Mutating a nanobody against thioredoxin

The target was a thioredoxin from Pseudomonadota, one of a family of small proteins that reduce disulfide bonds. The modelled site lay mainly on two helices and an adjoining loop, where a patch of alanines was bordered by several glutamates, a serine and a lysine.

Target sequence: MANIPSATDATFEEKVLKSDIPVLVDFTAAWCGPCKAMAPAIEDLAREYEGEAAVYLVDIDENPDTRHAQGIMGVPTFMIFNRGELVERFTGSMSRSKLAAALEAAIEAAQ

The starting binder was this 124-residue nanobody: EVQLVESGGGLVQPGGSLRLSCAASGFEEDVLSDSWVRQAPGKGLEWVAVILWETGDTDYVDSVKGRFTISRDNAKKSLYLQMNSLRAEDTAVYYCARRLRQRTGGRVERKTVRGQGTLVTVSS

The predicted pose of the binder on its target:
């Protein structure tokens, strides 16, 4: 099972905003039960889209600057970026297939 | 190989409706997703809608949410776009696109196939 890499206050710009491929960010926290329940689905997405889209976790307690800059009010929150532009935002738990549809959309838009 | 042919375009007044179809021919491997993209005169391509083949989950560009519906017929591997409440800014050539998974000698690769397009003109 592949681990999902993290982005931090120090790395968010380079990993997410300056990425040449679509990026899914899973904003999470250690106390978030729904975030933990979704972890296997997010790991599956990261594996399925390797090379076409990147997936990162951002812990909102460990990364307050990113939390503030992106306006994160609750977790889980999912954001998809295309070359630094926010193209999708979902607040709350989300099905794997809905996130996959949003990633397919982002991949198609980037072509 | 897979070929896609769009149909159903035409001239329609603002507020009208059209239904676009995308017919597939040739042998197809696993379909991942189908999309509609459009190109307005003098503009670049804009993604409009996507549907996942396995689950039927969809997504739309904000400007068409609530007005357009993407759908499919799994048995025929056909794709449709129902366009309601059409506006002048919807004028474009509409293309269907299909993302495929191909297996060759144990390798899995992804490929996009696009059709030739169908013109939709929304004008009074």
């Amino acid at each position: 099972m592949a681990n999902i890499p993290s982005a931090t206050d120090a790395t968010f710009e380079e990993k997410v905003l300056k990425s040449d491929i679509p990026v899914l960010v899973d904003f999470t926290a250690a106390w978030c039960g729904p975030c933990k329940a979704m972890a296997p689905a997010i790991e599956d997405l990261a594996r399925e889209y390797e090379g076409e889209a990147a997936v990162y976790l951002v812990d909102i307690d460990e990364n307050p600057d990113t939390r503030h800059a992106q306006g994160i009010m609750g977790v889980p929150t999912f954001m998809i970026f295309n070359r630094g532009e926010l193209v999708e935002r979902f607040t709350g738990s989300m099905s794997r297939s809905k996130l996959a549809a949003a990633l397919e959309a982002a991949i198609e838009a980037a072509q | 190989e897979v070929q896609l042919v769009e149909s159903g375009g035409g001239l329609v007044q603002p507020g009208g409706s059209l239904r676009l179809s995308c017919a597939a021919s040739g042998f197809e491997e696993d379909v991942l997703s189908d999309s509609w993209v459009r190109q307005a005169p003098g503009k670049g391509l804009e993604w409009v809608a996507v549907i996942l083949w396995e689950t039927g989950d969809t997504d739309y560009v904000d400007s068409v949410k609530g007005r357009f519906t993407i759908s499919r017929d799994n048995a025929k591997k056909s794709l449709y776009l129902q366009m309601n409440s059409l506006r002048a800014e919807d004028t474009a050539v509409y293309y269907c696109a299909r993302r495929l998974r191909q297996r060759t000698g144990g390798r899995v690769e992804r490929k996009t196939v696009r059709g030739q397009g169908t013109l939709v003109t929304v004008s009074s």

Residues are numbered sequentially along each chain, without an antibody numbering scheme, and all mutations were in the binder. Every structure and every effect on binding described here was computed, not measured. Each round was compared with the parent sequence, meaning the best design up to that point.

Round 1 introduced Leu32Lys in CDR1, the first binding loop, and predicted affinity increased. The leucine had made no consistent contact with the target. The lysine lay against target Glu48, Tyr49 and Glu104 and formed a salt bridge with Glu48, so a long, positive side chain appeared to suit this acidic patch. Elsewhere, binder Asp59 gained contact with target Ala101, while binder Arg110 and Arg114 lost hydrogen bonds. This variant became the parent sequence.

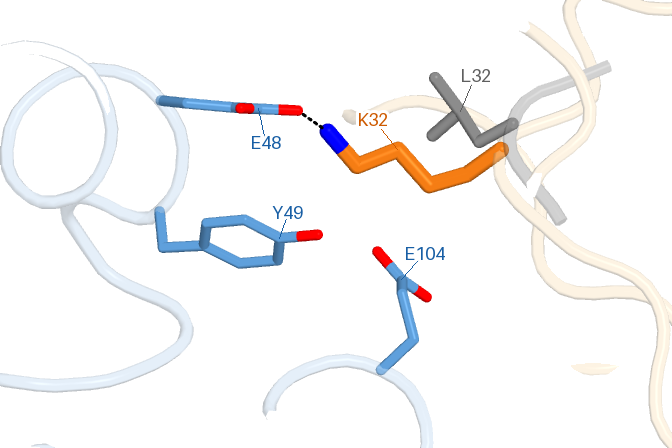
Leu32Lys is shown with the old side chain in gray, the new one in orange, and target Glu48, Tyr49 and Glu104 in blue. In every panel, a dashed line is a polar contact in that particular model; the text counts only contacts that most of the models share.

In round 2, Gln102His in CDR3 left predicted affinity about the same. The glutamine had only grazed target Glu50 and Glu52, and the histidine found no lasting contact. Binder Arg101 picked up packing and a hydrogen bond to the backbone of target Glu48, without evident benefit. The mutation was not kept.

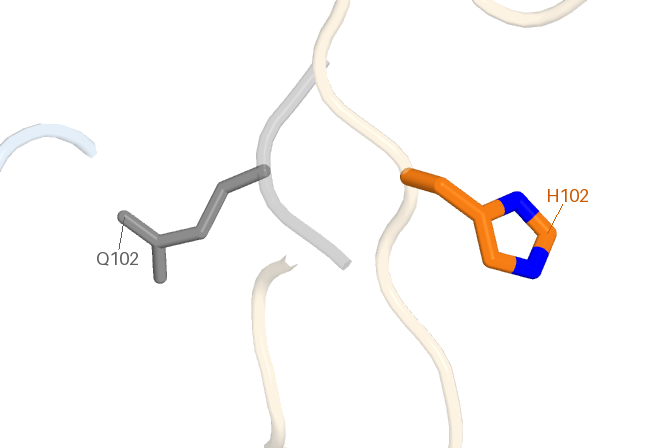
The close-up shows Gln102His, with no target residue near enough to draw.

Round 3 combined Ser33Glu with Thr112Tyr, and predicted affinity decreased sharply. In the parent, Ser33 in CDR1 had hydrogen-bonded to target Glu104, and Thr112 in CDR3 to target Gln111. The variant could not be placed reliably on the target. A glutamate facing Glu104 could have been repelled, and the tyrosine may have been too bulky, but their effects could not be separated.

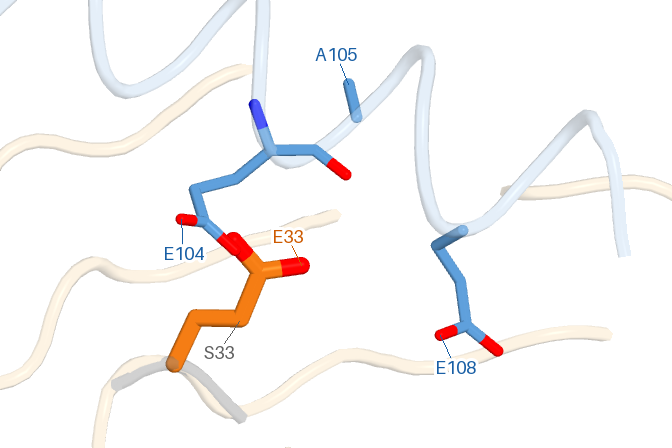
Ser33Glu is shown with target Glu104, Ala105 and Glu108.

Val50Ser and Arg99Asn, in round 4, caused a large decrease in predicted affinity. Binder Val50 in CDR2 had rested on target Ala105, while binder Arg99 in CDR3 had formed salt bridges with target Glu52 and Glu104 and touched Ile107. No dependable binding geometry emerged, plausibly because a nonpolar contact and a well-placed positive charge were removed together.

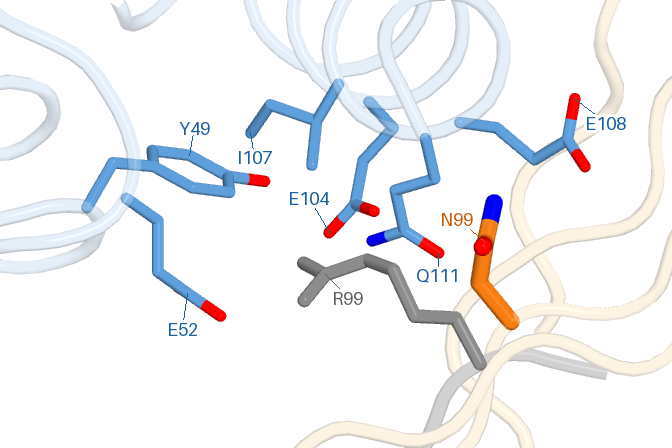
Arg99Asn is shown among target residues including Glu52, Glu104 and Ile107.

Round 5 tried Val108Gln in CDR3, with no appreciable change in predicted affinity. The valine had skimmed the target loop from Glu50 to Glu52, and the glutamine just as lightly brushed target Arg47, Glu48, Glu50 and Glu52. This position seemed too peripheral for the added polarity to matter, and the parent sequence stood.

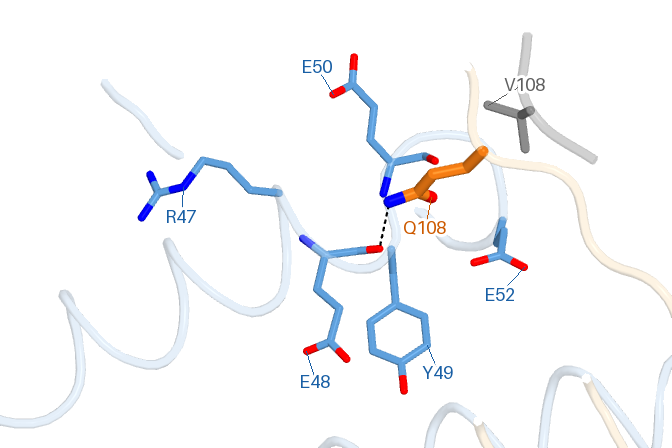
Val108Gln appears beside target Arg47, Glu48, Tyr49, Glu50 and Glu52.

With Val50Ala and Asp57Thr in round 6, predicted affinity decreased. Within CDR2, the shorter Ala50 hardly reached target Ala105. Thr57 touched target Ser97, Lys98 and Ala101 but lacked the aspartate's hydrogen bond to Ser97. Binder Leu52 gained contact with that serine, whereas binder Thr55 lost its hydrogen bond to it and binder Ser35 lost contact with target Glu108. Thinner packing or the lost hydrogen bonds could have accounted for the result.

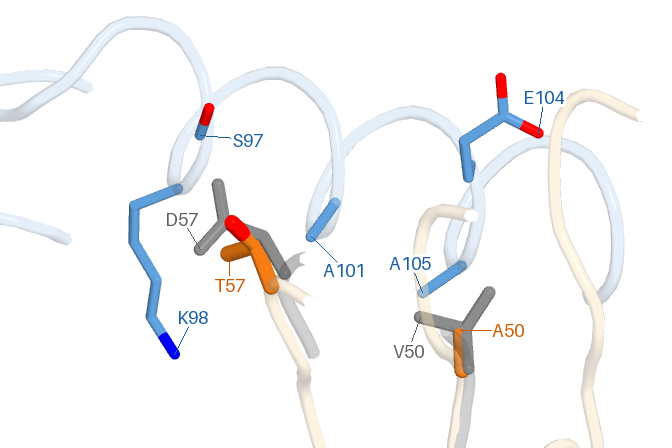
Asp57Thr and Val50Ala are shown with target Ser97, Lys98, Ala101, Glu104 and Ala105.

Round 7 paired Leu52His with Asp57Thr, and predicted affinity decreased greatly. Binder Leu52 in CDR2 had covered target Ala100, Ala101 and Glu104, and binder Asp57 had hydrogen-bonded to target Ser97. The variant's placement was too uncertain to read contacts from. A polar ring was probably a poor substitute for leucine over the alanine methyl groups, although the histidine was not tested alone.

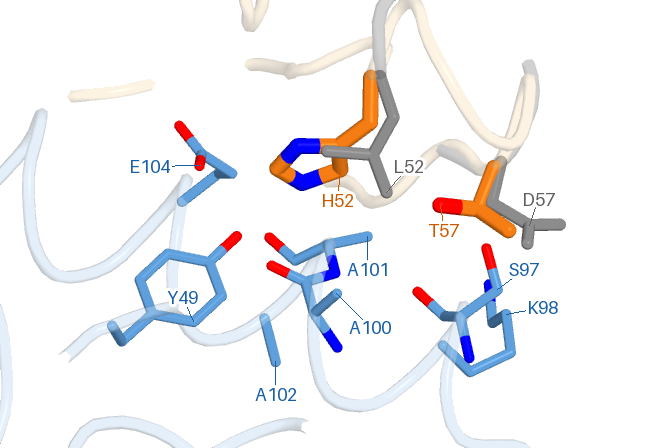
Leu52His and Asp57Thr appear with target residues including Ser97, Ala100, Ala101 and Glu104.

In round 8, Ser35Asn and Asp59Tyr decreased predicted affinity. Binder position 35 in CDR1 stayed against target Glu108. In CDR2, Asp59 had touched target Ala101 and sat near the like charge of Glu88, whereas the tyrosine spread over target Lys98, Ala101 and Ala102. Removing a repulsion might have been expected to help, but binder Val50 and Asp57 lost their packing against target Ala105 and Ser97, respectively. The larger side chains may have disturbed the neighbouring fit.

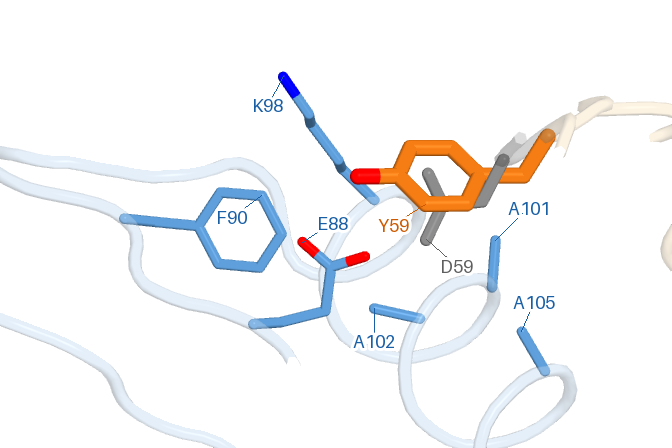
Asp59Tyr is shown with target residues including Glu88, Lys98, Ala101 and Ala102.

Leu52Ser and Arg110Tyr followed in round 9, and the decrease in predicted affinity was large. No trustworthy arrangement of the complex was found. Binder Arg110 in CDR3 had only brushed target Glu52, so the loss of Leu52's packing over target Ala100, Ala101 and Glu104 seemed the likelier cause. Removing a positive charge near an acidic surface could also have contributed.

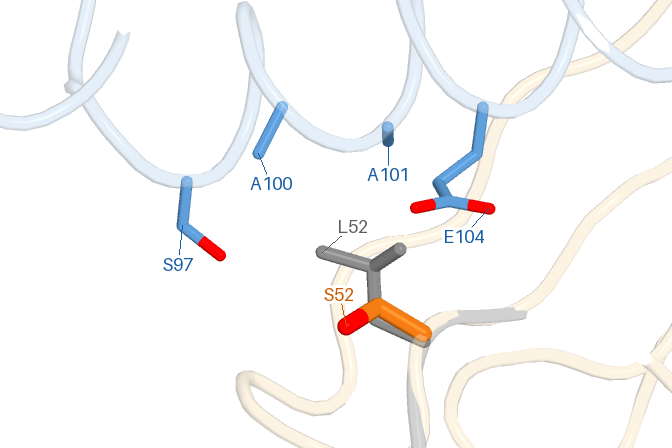
Leu52Ser is shown with target Ser97, Ala100, Ala101 and Glu104.

Round 10 tested Lys32Tyr alone, and predicted affinity decreased. Like the lysine, the tyrosine lay against target Glu48, Tyr49 and Glu104, but it replaced the salt bridge with hydrogen bonds to Glu48 and Tyr49. Binder Arg110 also regained its hydrogen bond to the backbone of target Glu48. Since lysine outperformed both leucine and tyrosine here, its charge probably mattered more than bulk or neutral hydrogen bonds. Lys32 stayed.

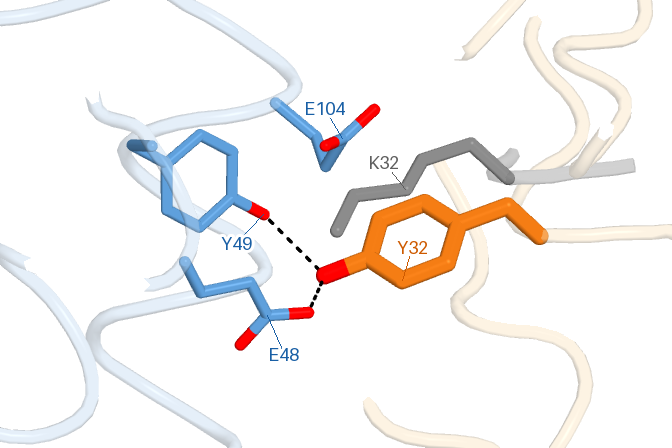
Lys32Tyr appears beside target Glu48, Tyr49 and Glu104.

Round 11 brought together Ser33Asp and Asp59Tyr, and predicted affinity decreased steeply. Binder Ser33 had hydrogen-bonded to target Glu104 and binder Asp59 had touched target Ala101, but the new contacts could not be assigned with confidence. As in round 3, an acid had been put opposite Glu104, which suggested repulsion. Asp59Tyr had also featured in an earlier decrease, however, and may have shared responsibility.

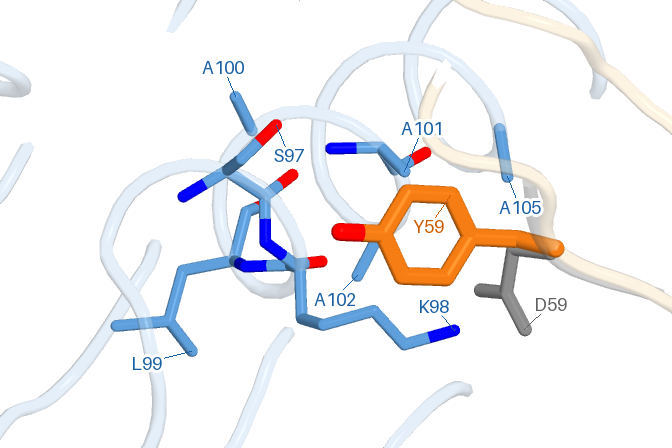
Asp59Tyr is shown along the target helix carrying Lys98, Ala101, Ala102 and Ala105.

Arg99Leu, the only mutation in round 12, greatly decreased predicted affinity. Leucine could in principle offer nonpolar contact like the arginine's with target Ile107, but it could not form the salt bridges to target Glu52 and Glu104, and the binder no longer had a well-defined position. This isolated the importance of Arg99, most likely for its charge and reach, and agreed with round 4. The parent sequence still carried only Leu32Lys.

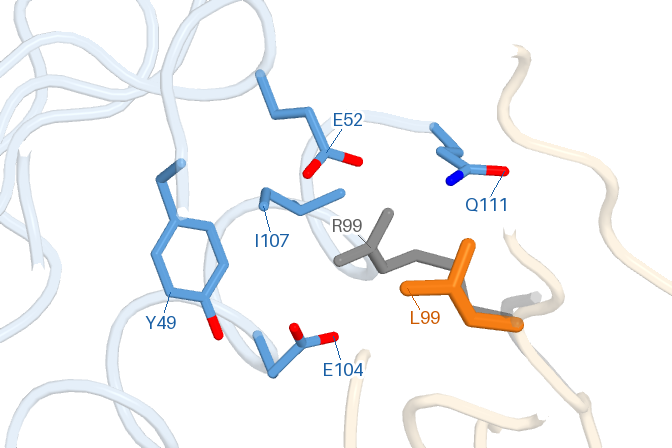
Arg99Leu is shown with target Tyr49, Glu52, Glu104, Ile107 and Gln111.

Round 13 combined Asp57Ala with Thr112Ser, and predicted affinity increased. Binder Ala57 still touched target Ser97, though without the hydrogen bond. Binder Ser112 gave up the threonine's hydrogen bond to target Gln111 and only grazed that residue and Glu108. Meanwhile, binder Val50 gained contact with target Ala101. Smaller side chains may have let the binder settle better on the helix, but neither mutation could be credited alone. Both entered the parent sequence.

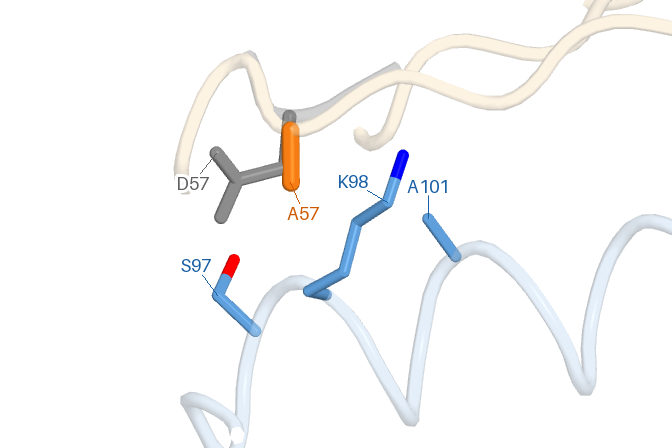
Asp57Ala appears with target Ser97, Lys98 and Ala101.

In round 14, Thr58Trp in CDR2 left predicted affinity essentially unchanged. Both residues made a backbone hydrogen bond to target Lys98. Such a bond need not depend on the side chain, which probably explained why the large ring made so little difference. Threonine was retained.

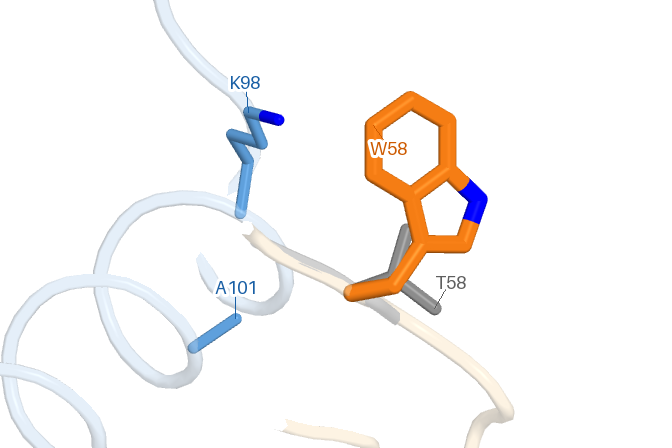
Thr58Trp is shown with target Lys98 and Ala101.

Ser35Lys and Ser112Tyr were tried in round 15, and predicted affinity decreased sharply. Both binder serines had lightly touched target Glu108, with Ser112 also near target Gln111. A lysine might have been expected to pair with that glutamate, yet the variant yielded no reliable model of the complex. Crowding at either position was plausible, and tyrosine at 112 had now appeared in two large decreases.

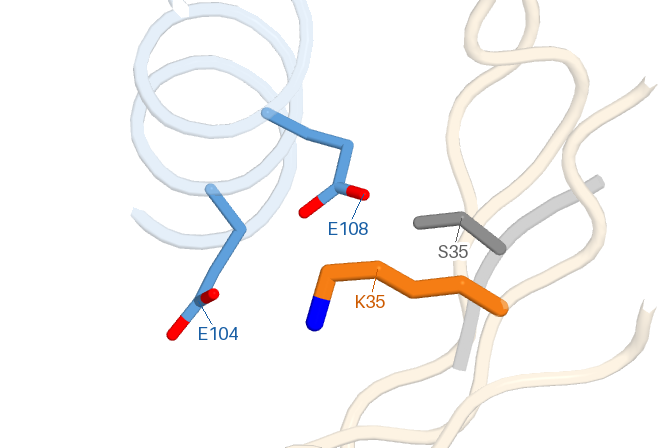
Ser35Lys is shown with target Glu104 and Glu108.

Round 16 introduced Glu28Asp and Asp34Met in CDR1, giving an increase in predicted affinity. Neither position made sustained contact with the target before or after. Elsewhere, binder Lys32 regained packing against target Glu48 and binder Ser112 gained a backbone hydrogen bond to target Gln111, while binder Val50 and Thr55 lost packing against target Ala101 and Ser97, respectively. These shifts did not clearly explain the result, although removing a negative charge at 34 may have helped against an acidic site. Both mutations were carried forward.

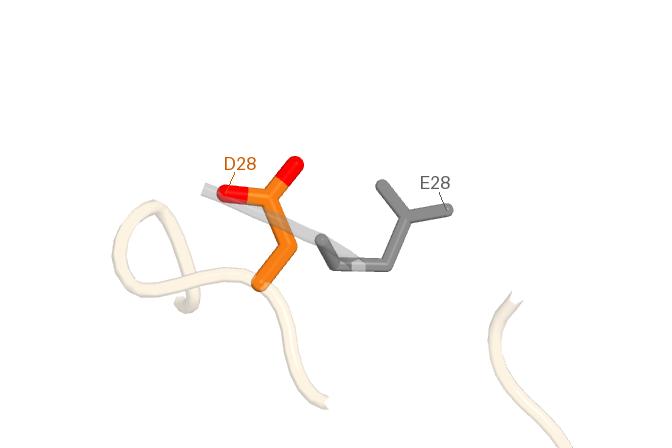
The close-up shows Glu28Asp, with no target residue close enough to include.

Round 17 applied Thr58Trp to the updated parent sequence, and predicted affinity again held about level. The backbone hydrogen bond to target Lys98 persisted, the ring added no contact, and the mutation was dropped.

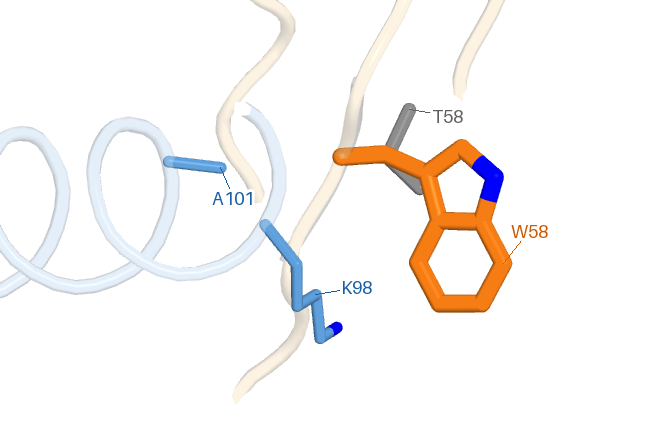
Thr58Trp appears beside target Lys98 and Ala101.

The best design overall came from round 16 and carried Glu28Asp, Leu32Lys, Asp34Met, Asp57Ala and Thr112Ser. Its interface was modelled with confidence, and its predicted affinity was far higher than that of the starting binder.

Final sequence: EVQLVESGGGLVQPGGSLRLSCAASGFDEDVKSMSWVRQAPGKGLEWVAVILWETGATDYVDSVKGRFTISRDNAKKSLYLQMNSLRAEDTAVYYCARRLRQRTGGRVERKSVRGQGTLVTVSS

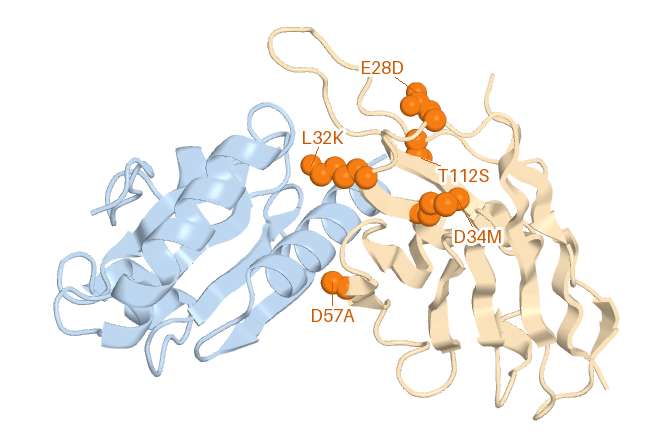
The whole final complex is shown with the target in pale blue, the binder in pale orange, and side chains that differ from the start as orange spheres.

Against this target, the predictions favored long, positive side chains facing the glutamates. In the final model, binder Lys32 formed salt bridges with target Glu48 and Glu104, and binder Arg99 with target Glu52 and Glu104. Single mutations supported both choices. The target's alanine patch appeared to need nonpolar cover from binder Val50 and Leu52, although these were only mutated alongside other positions. Framework residues Val37, Trp47 and Arg114 of the binder completed the interface around target Glu108 and were never varied.

The predictions also leaned toward small residues around these anchors: serine at binder position 33 to hydrogen-bond with target Glu104, serines at 35 and 112, and alanine at 57. They disfavored removing the charge at 32 or 99 and, on the weaker evidence of paired mutations, acids at 33, smaller or polar residues at 50 and 52, and added bulk at 35, 59 and 112. The substitutions tried at binder positions 58, 102 and 108 made little difference. Overall, predicted affinity seemed to follow matched charge and a snug nonpolar fit more closely than added hydrogen bonds.